# Editing a nanobody against an Agricanvirus virion protein

The target is a virion structural protein, or possibly one domain of it, from an Agricanvirus, a genus of bacteriophages.

Target sequence: MSYNIENLEADYQELRESTGAGLEALNIIAPIRNFFDGIKKFFSDRAYGTAQDLITADLSPLSKALASHNYTDFMDRMIYQPARLNVSYQEWVENLATARAFCTMLESTHISKLHSWLAGVSAGNASVAYAPNVDKAILGKVEAMLGKSLGGKDVTDISFAARFPNLTEFTNVYTDFNKLVAMLKRGQIYNFNLAVKRVAELSDLVFSQIESGELVLSKADIDNLAKTLLSTARAADLYSVCHTLFISTGTALNNTAVKLAKEVK

The site is built from separate stretches of the target chain. One is a loop at Ala25 to Ile28 that runs into a helix carrying Ile29 and Ile32. Another spans Ala123 to Tyr130. The third is a loop from Gly213 to Ser218, leading into a helix with Lys219, Asp221 and Ile222. Much of this surface is apolar, with a few charges at Glu214, Lys219 and Asp221.

The binder is a nanobody, a single antibody domain that reaches its target mainly through three loops, CDR1, CDR2 and CDR3. Residues in both chains are numbered sequentially along the sequences shown.

Starting nanobody: QVQLVESGGGLVRTGGSLRLSCAASGSISSIAATKWYRQAPGLQREWIATIANSGKIQYASSVEGRFTGSRENEETVYLYLNNLEPEDTAVYYCEVIFKKTRDGYWGQGTQVTVSS

In silico complex, binder last:
Amino acid sequence: MSYNIENLEADYQELRESTGAGLEALNIIAPIRNFFDGIKKFFSDRAYGTAQDLITADLSPLSKALASHNYTDFMDRMIYQPARLNVSYQEWVENLATARAFCTMLESTHISKLHSWLAGVSAGNASVAYAPNVDKAILGKVEAMLGKSLGGKDVTDISFAARFPNLTEFTNVYTDFNKLVAMLKRGQIYNFNLAVKRVAELSDLVFSQIESGELVLSKADIDNLAKTLLSTARAADLYSVCHTLFISTGTALNNTAVKLAKEVK
Amino acid sequence: QVQLVESGGGLVRTGGSLRLSCAASGSISSIAATKWYRQAPGLQREWIATIANSGKIQYASSVEGRFTGSRENEETVYLYLNNLEPEDTAVYYCEVIFKKTRDGYWGQGTQVTVSS
């Protein structure tokens, strides 16, 4: 059973209640251990799978059909539209930009700052006032995008023309999504997986130093450390949802292209 | 009930030295560590040293080699500021962390001003 964000939030709540305790704080090590063990499990279990349906689509069948058929031969074909495709092309472009900004911020900026900060804490020289923050504006945009993309109904058969006013727009949408999916997969393999493994390692080091007494932190410092790690864990959970959403969208577009290529003789 | 007094700040010329002290009183618990911070105008508070009851002392890289901490007794620590530069100008604070409660208590600060 993988360690999920809800388990981690429960561990944090127990830790917070213990840091609020008065002179009986001798029991605080167990809640601290539980939370940091949870952080280690959470980030270690976040091996976001390789994009299983990342498709470098072969557009040659569709291109060949375009060369040999009129536009109107495609426009009446019925296609399946999952809810995440039931937006305008402009809205999809905005959604792609939002997802890319979030994933790039988490992979390249936030987690790198978190590594430096945790290393400083373990060396005794970091102020918790310099803890990195996940940008709330970007988070708000991502959450709004995901709510719209996941909250709708899949559309029964819809004509190609009703969704894509011309084949050029379909091809552009398809190409843009495949480029994004390739970028997200590359980022996951080289940036994110290594970055979150390092978070787990540094967090485990910091806890071992608190437990041994080598690192002395106040209750407030411990709470700020835990809040920062929990905030990062919440962002990592959203990263996984973004990854899955956009990879599955690329799969749906590829299946549409393959179907159309088969139907057009 | 816990009282902390920082002292020893003042005006010195570049290259000068000062000794800051942090004295705690009214404690019902043993002290785990005393930490030193500084805050320059318009900047965030910066950690500069930790003096643990164990005798271990840690320094921020910005001050290592120039500042030296020592513990006189459980309640009183010193921070020796040597080779001061204008960028060391700040209010210097101590924080005392108690072993049993892990509560942190702060002093009111002492001003250090380094002139050219």
């Amino acid at each position: 059973m993988s360690y999920n964000i809800e388990n981690l939030e429960a561990d944090y709540q127990e830790l917070r209640e213990s840091t609020g305790a008065g002179l009986e704080a001798l029991n605080i090590i167990a809640p601290i251990r539980n939370f940091f063990d949870g952080i280690k499990k959470f980030f270690s279990d976040r091996a976001y799978g390789t994009a299983q349906d990342l498709i470098t689509a072969d557009l040659s069948p569709l291109s060949k059909a375009l060369a040999s058929h009129n536009y109107t031969d495609f426009m009446d074909r019925m296609i399946y539209q999952p809810a995440r495709l039931n937006v305008s092309y402009q809205e999809w472009v905005e959604n792609l930009a939002t997802a890319r900004a979030f994933c790039t911020m988490l992979e390249s900026t936030h987690i790198s700052k978190l590594h430096s900060w945790l290393a400083g804490v373990s060396a005794g020289n970091a102020s918790v006032a310099y803890a990195p923050n996940v940008d709330k504006a970007i988070l708000g945009k991502v959450e709004a995008m995901l709510g719209k993309s996941l909250g709708g109904k899949d559309v029964t058969d819809i004509s190609f023309a009703a969704r894509f006013p011309n084949l050029t727009e379909f091809t552009n949408v398809y190409t843009d999504f495949n480029k994004l999916v390739a970028m997200l997969k590359r980022g996951q393999i080289y940036n994110f997986n290594l970055a979150v493994k390092r978070v787990a390692e540094l967090s485990d080091l910091v806890f071992s130093q608190i437990e041994s007494g080598e690192l002395v932190l106040s209750k407030a410092d411990i709470d700020n450390l835990a809040k920062t790690l929990l905030s990062t864990a919440r962002a990592a959970d959203l990263y996984s949802v973004c990854h899955t959403l956009f990879i599955s969208t690329g799969t749906a577009l590829n299946n549409t292209a393959v179907k159309l290529a088969k139907e057009v003789k | 009930q816990v009282q902390l007094v920082e002292s020893g700040g003042g005006l010195v010329r570049t290259g000068g030295s000062l000794r800051l002290s942090c004295a705690a009183s009214g404690s019902i618990s043993s002290i785990a560590a005393t930490k030193w911070y500084r805050q320059a105008p318009g900047l965030q508070r910066e950690w500069i040293a930790t003096i643990a009851n164990s005798g271990k002392i840690q320094y921020a890289s910005s001050v290592e080699g120039r500042f030296t901490g020592s513990r006189e007794n459980e309640e009183t620590v010193y921070l020796y500021l040597n080779n001061l530069e204008p960028e060391d100008t700040a209010v210097y604070y101590c924080e005392v962390i108690f072993k049993k409660t892990r509560d942190g208590y702060w002093g009111q600060g002492t001003q250090v001003t380094v002139s050219s």

In the starting model, nanobody residues Ala32, Ala33 and Ile97 lay against target Val216, and Ile97 also reached Leu217 and Ser218. Nanobody Lys35 hydrogen-bonded to the backbone of Val216 and paired with Asp221. Lys56 paired with Glu214, and Asp103 with Lys219. At the framework edge, Gln44 met Tyr130 and Trp47 met Gly124 and Asn125.

The structures and the binding changes here all come from a prediction model's view of the interface; nothing was measured in a lab. Each mutant was compared with the baseline, the best design so far, and replaced it only if predicted to be better.

## Ile28Leu + Ile97Tyr

The Ile28Leu + Ile97Tyr mutant was far less likely to bind, by the model, so the starting design remained the baseline. Ile28, in CDR1, had no steady contact with the target. Ile97, in CDR3, sat against target Val216, Leu217 and Ser218. The model could not place the mutant with confidence, so its new contacts can't be read. Tyrosine is larger than isoleucine and carries a polar hydroxyl, which may have suited this apolar spot poorly.

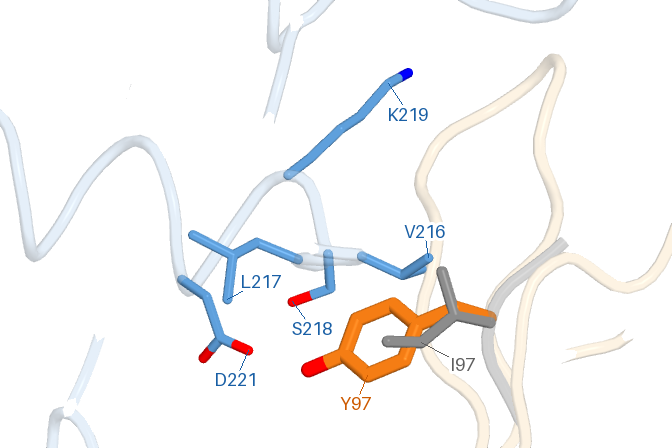
The Ile97Tyr edit laid onto the earlier design's pose, with the old side chain in gray, the new one in orange and target residues Val216, Leu217, Ser218, Lys219 and Asp221 in blue. Only one of the repeated predictions is pictured each time, with dashes for its possible hydrogen bonds; a bond that most other predictions lack is treated as absent in the text.

## Ile97Pro + Asp103Asn

With Ile97Pro + Asp103Asn, computed binding went down sharply, and the baseline stood. Both edits were in CDR3. Ile97 had its contacts with target Val216, Leu217 and Ser218, while Asp103 formed a salt bridge with target Lys219. The mutant had no reliable predicted placement. Asparagine is close to aspartate in size but has no charge, so the loss of that ionic pair may have contributed; the proline could equally be to blame.

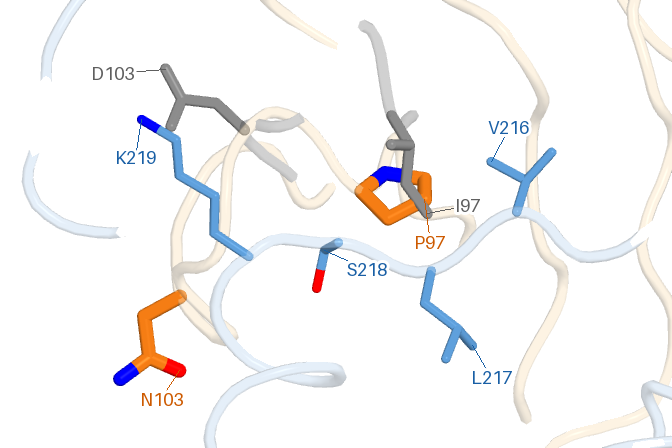
The Ile97Pro and Asp103Asn edits laid onto the earlier design's pose, near target residues Val216, Leu217, Ser218 and Lys219.

## Ala33Thr + Gly104Lys

The Ala33Thr + Gly104Lys mutant was predicted to bind much more weakly and was not carried forward. Ala33, in CDR1, rested on target Val216. Gly104, in CDR3, made only a glancing contact with target Ser218. Once more the model gave no trustworthy pose. Both replacements are bulkier than the residues they replaced, so crowding is a plausible cause, though the pair can't be separated.

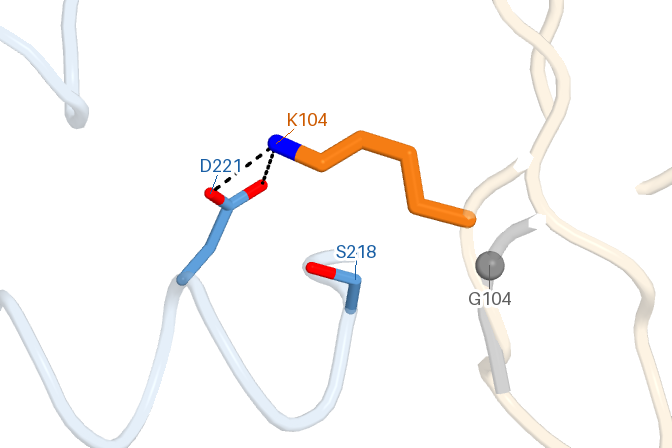
The Gly104Lys edit, with target residues Ser218 and Asp221.

## Thr101Ser + Arg102Tyr

The Thr101Ser + Arg102Tyr mutant was more likely to bind, by the model, and became the new baseline. In CDR3, Arg102 had offered only a hydrogen bond between its backbone and that of target Lys219. Tyr102 kept that bond, and its side chain now lay against target Ile28, Ile32, Ile210, Lys219 and Ile222. Ser101 settled against target Ala25, which Thr101 had only grazed. An aromatic ring suits a cluster of isoleucines better than a charged arginine does, which probably helped, but the two edits were not tested apart.

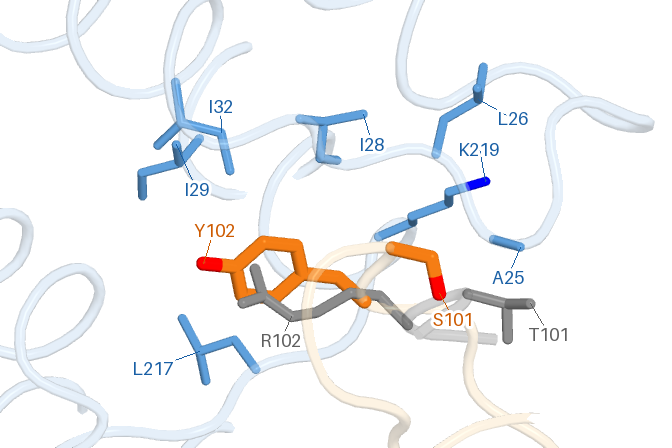
The Arg102Tyr and Thr101Ser edits beside target residues Ala25, Leu26, Ile28, Ile29, Ile32, Leu217 and Lys219.

## Ala52Leu + Gln58Arg

Ala52Leu + Gln58Arg was predicted to be harmless but no improvement, so the baseline was kept. Both edits were in CDR2. Ala52 had no steady contact, whereas Leu52 reached target Val216. Gln58 had only brushed target Ala123 and Glu214; Arg58 lay against Ala123 and hydrogen-bonded to the backbones of Ser122 and Glu214. Meanwhile, nanobody Tyr102 lost its contacts with target Ile32, Ile210 and Ile222. The gains and losses may have cancelled out.

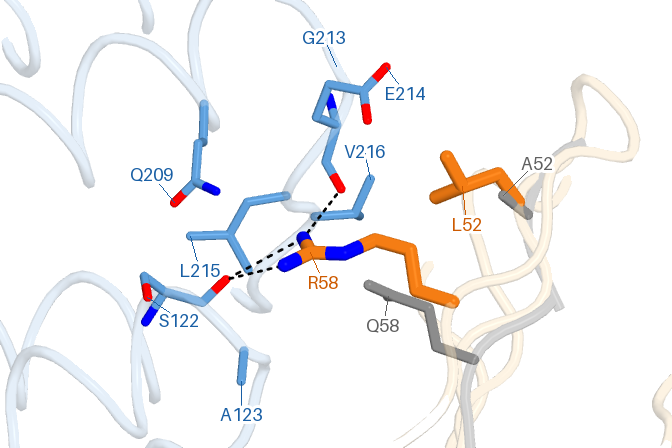
The Gln58Arg and Ala52Leu edits, with target residues Ser122, Ala123, Gln209, Gly213, Glu214, Leu215 and Val216.

## Ala32Ile + Lys100Pro + Ser101Trp + Tyr102Leu

For Ala32Ile + Lys100Pro + Ser101Trp + Tyr102Leu, computed binding fell steeply; the baseline was unchanged. Ala32 had touched target Val216. In CDR3, Lys100 had lain against target Asn27 and shared a backbone-to-backbone hydrogen bond with Ile28, Ser101 had met Ala25, and Tyr102 had covered the isoleucine cluster. The model was unsure where the mutant sat. Proline has no backbone N–H to give to a hydrogen bond, and tryptophan is far larger than serine, but with four edits at once no single cause can be named.

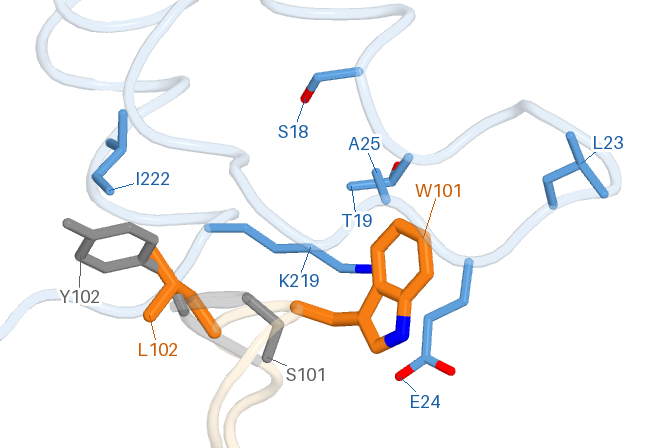
The Tyr102Leu and Ser101Trp edits, with target residues Ser18, Thr19, Leu23, Glu24, Ala25, Lys219 and Ile222.

## Gln58Arg + Ser101Thr

The Gln58Arg + Ser101Thr mutant was less likely to bind, by the model, and was set aside. Arg58 made the same new contacts as before, lying against target Ala123 and hydrogen-bonding to the backbones of Ser122 and Glu214. Thr101 gave up Ser101's contact with target Ala25 and only skimmed Lys219, while nanobody Tyr102 drew away from Ile32 and Ile210. The weaker CDR3 contacts may have outweighed arginine's new bonds.

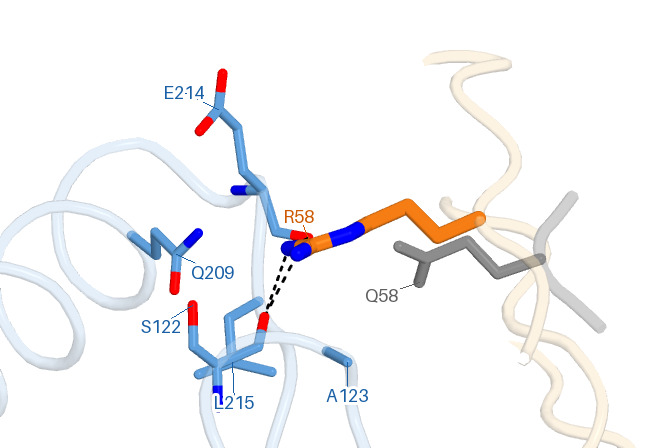
The Gln58Arg edit, with target residues Ser122, Ala123, Gln209, Glu214 and Leu215.

## Ala32Val + Lys100Val + Ser101His + Asp103Leu

Ala32Val + Lys100Val + Ser101His + Asp103Leu was predicted to be very harmful, leaving the baseline in place. Val32 still met target Val216, but the nanobody's pose shifted. Val100 and Leu103 had no steady contacts, and His101 only skirted target Thr19, Ala21 and Lys219. Asp103 had previously paired with Lys219, hydrogen-bonded to the backbone of Ala25 and lain against Glu24. Uncharged leucine cannot replace that ionic pair, a likely part of the loss.

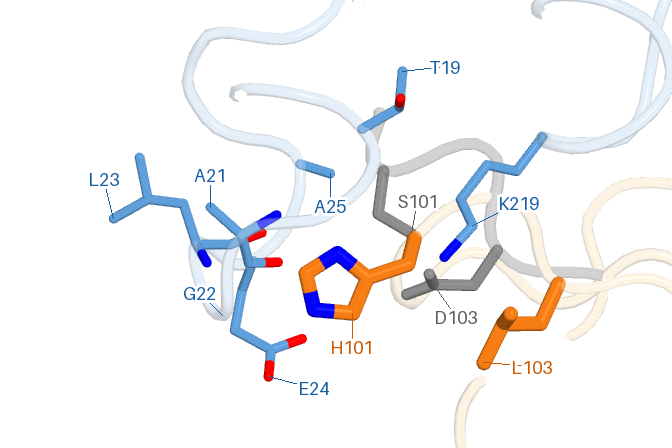
The Ser101His and Asp103Leu edits, with target residues Thr19, Ala21, Gly22, Leu23, Glu24, Ala25 and Lys219.

## Ala33Asp + Lys35Val

The Ala33Asp + Lys35Val mutant was predicted to bind far more weakly, so the baseline held. In CDR1, Ala33 lay against target Val216, and the side chain of Lys35 hydrogen-bonded to that residue's backbone. The mutant could not be positioned with confidence. Aspartate puts a charge where a small apolar group had been, and valine's side chain cannot hydrogen-bond, so either edit could have done the damage.

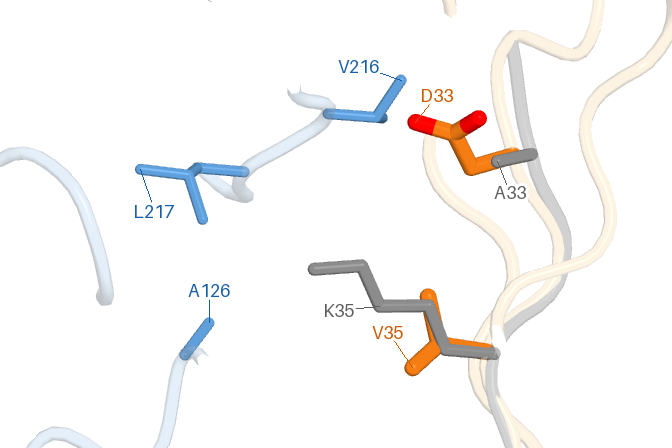
The Lys35Val and Ala33Asp edits laid onto the earlier design's pose, near target residues Ala126, Val216 and Leu217.

## Ile97Leu + Ser101Asp + Tyr102Ser + Asp103Tyr

With Ile97Leu + Ser101Asp + Tyr102Ser + Asp103Tyr, computed binding dropped a long way, and the baseline carried on. These CDR3 edits covered the contacts with target Val216, Ala25, the isoleucine cluster and Lys219 all at once. No dependable pose emerged. Serine is too small to replace tyrosine's broad contact, and tyrosine lacks aspartate's charge. Leucine at 97 is a milder change, but its own effect is hidden here.

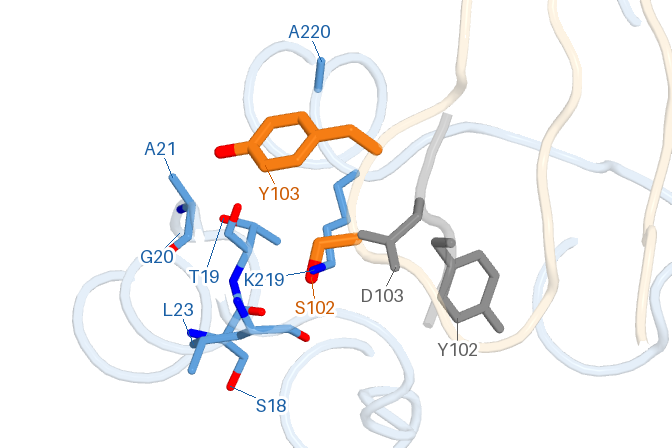
The Tyr102Ser and Asp103Tyr edits laid onto the earlier design's pose, near target residues Ser18, Thr19, Gly20, Ala21, Leu23, Lys219 and Ala220.

## Ser101Thr + Tyr102Val

The Ser101Thr + Tyr102Val mutant was much less likely to bind, by the model, and the baseline stayed. Ser101 had touched target Ala25, and Tyr102 had spread over Ile28, Ile32, Ile210, Lys219 and Ile222. The mutant's placement was too uncertain to interpret. Valine is apolar but much smaller than tyrosine and has no ring, so it probably covered less of the isoleucine cluster.

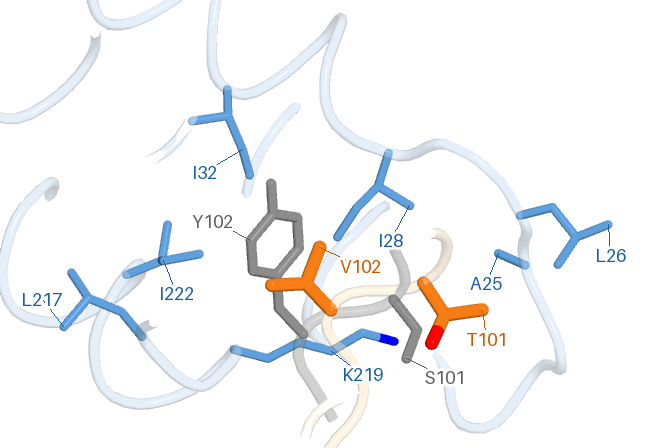
The Tyr102Val and Ser101Thr edits, with target residues Ala25, Leu26, Ile28, Ile32, Leu217, Lys219 and Ile222.

## Ile31Val + Lys100Glu + Ser101Thr + Gly104Ser

Ile31Val + Lys100Glu + Ser101Thr + Gly104Ser left computed binding about level, so the baseline was not replaced. Residue 31 had no steady contact before or after, and residue 104 still only grazed target Ser218. Glu100 lost the firm contacts Lys100 had made with target Asn27 and Ile28, and Thr101 touched its neighbors only lightly. The contacts don't explain why this cost nothing, but they suggest that a positive charge at 100 was not essential.

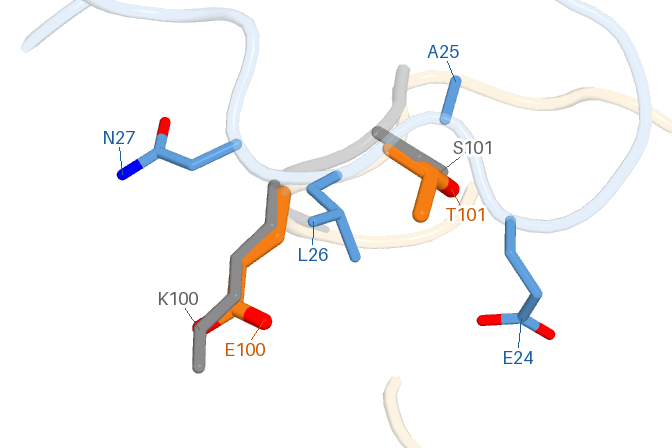
The Ser101Thr and Lys100Glu edits, with target residues Glu24, Ala25, Leu26 and Asn27.

## Asp103Thr + Gly104Asp

The Asp103Thr + Gly104Asp mutant was predicted to be severely harmful, and the baseline remained. Asp103 had paired with target Lys219 and hydrogen-bonded to the backbone of Ala25. The model lost confidence in the pose. The pair of edits moved a negative charge one position along the loop, and the charge at 104 may not have made up for the one removed from 103.

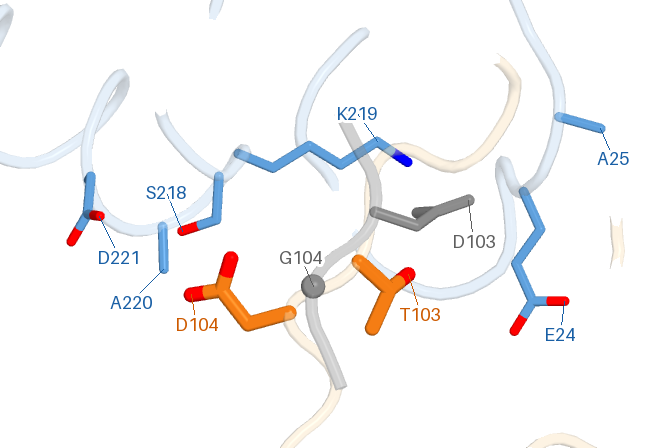
The Asp103Thr and Gly104Asp edits laid onto the earlier design's pose, near target residues Glu24, Ala25, Ser218, Lys219, Ala220 and Asp221.

## Ile97Asn + Lys100Ser

For Ile97Asn + Lys100Ser, computed binding went down heavily; the baseline was retained. Ile97 had filled the apolar spot by target Val216 and Leu217, and Lys100 had met Asn27 and Ile28. The mutant had no confident placement. Asparagine is polar and a poor match for that spot. Since a mutant with glutamate at 100 had held level, Asn97 is the likelier culprit, though this was not isolated.

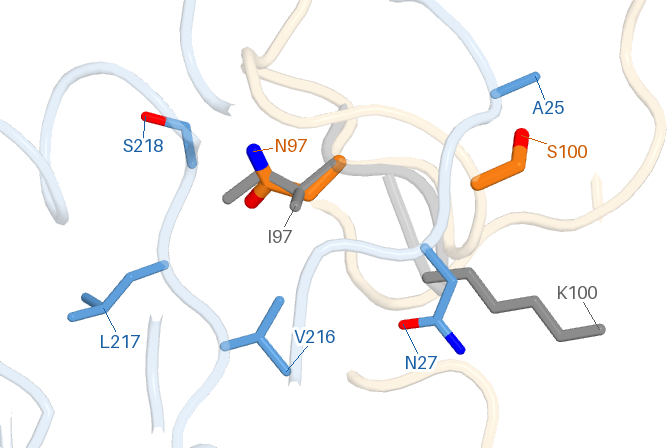
The Ile97Asn and Lys100Ser edits laid onto the earlier design's pose, near target residues Ala25, Asn27, Val216, Leu217 and Ser218.

## Lys56Leu + Tyr102Leu

The Lys56Leu + Tyr102Leu mutant was far less likely to bind, by the model, so the baseline was kept. Lys56, in CDR2, had by now only a faint contact with target Glu214, while Tyr102 had its wide contact with the isoleucines and Lys219. The pose could not be trusted. Leucine is apolar but lacks tyrosine's ring, and the loss at 102 seems the more probable cause given how little Lys56 was touching.

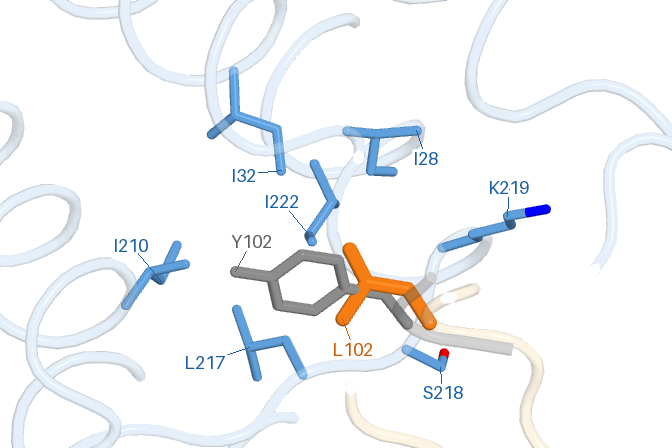
The Tyr102Leu edit laid onto the earlier design's pose, near target residues Ile28, Ile32, Ile210, Leu217, Ser218, Lys219 and Ile222.

## Ile28Val + Ser30Asn + Ala52Leu + Ser101Thr

The Ile28Val + Ser30Asn + Ala52Leu + Ser101Thr mutant was predicted to bind more tightly and became the new baseline. Residues 28 and 30 had no steady target contact before or after. Leu52 gained contact with target Val216, and the unedited Gln58 now hydrogen-bonded to the backbone of Glu214. Thr101 kept the contact with Ala25. Apolar leucine against apolar valine is a sensible match and may have helped, but the four edits were not tested apart.

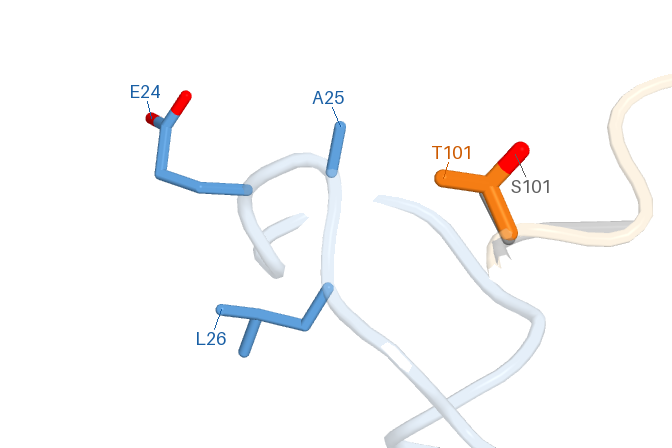
The Ser101Thr edit, with target residues Glu24, Ala25 and Leu26.

## The final design

That last mutant was the best overall, with computed binding far above the starting design's and a moderately confident predicted interface. It differs from the start at four positions: Ile28Val, Ser30Asn, Ala52Leu and Arg102Tyr. Residue 101 went from threonine to serine and back.

Final nanobody: QVQLVESGGGLVRTGGSLRLSCAASGSVSNIAATKWYRQAPGLQREWIATILNSGKIQYASSVEGRFTGSRENEETVYLYLNNLEPEDTAVYYCEVIFKKTYDGYWGQGTQVTVSS

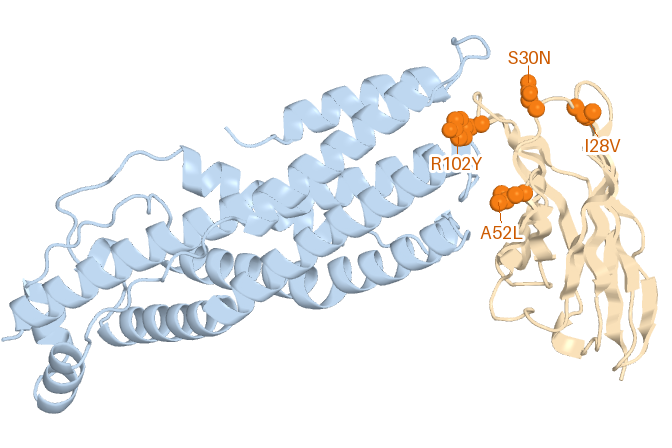
The whole final complex, with the target in pale blue, the nanobody in pale orange and the side chains that differ from the start as orange spheres.

## What this target wants from a binder

The predictions favor a CDR3 that does most of the work. At 102 they favor tyrosine, whose ring covers the target's isoleucine cluster beside Lys219. Every mutant with leucine, valine or serine there was predicted to be much worse, though always alongside other edits. At 103 they favor aspartate, facing target Lys219; asparagine, threonine, leucine and tyrosine all appeared in mutants that fared badly. At 97 they favor isoleucine against Val216 and Leu217, and no mutant that replaced it held up.

Around target Val216, the predictions favor small apolar residues at 32 and 33, lysine at 35 and, more tentatively, leucine at 52. Larger or charged residues at 32 and 33 came only in failing combinations. Arginine at 58 formed extra hydrogen bonds without any predicted gain, a reminder that more contacts need not mean better binding.

Positions 100 and 101 look more forgiving. Glutamate was tolerated at 100, and both serine and threonine appeared at 101 in improved designs, while bulky or charged residues at 101 came only in mutants that did poorly. What to avoid, then, is trading away the tyrosine, the aspartate or the isoleucine of CDR3, or crowding the tight contacts near Val216. One question is open: nanobody Glu95 sits near target Asp221, a like charge that was never edited.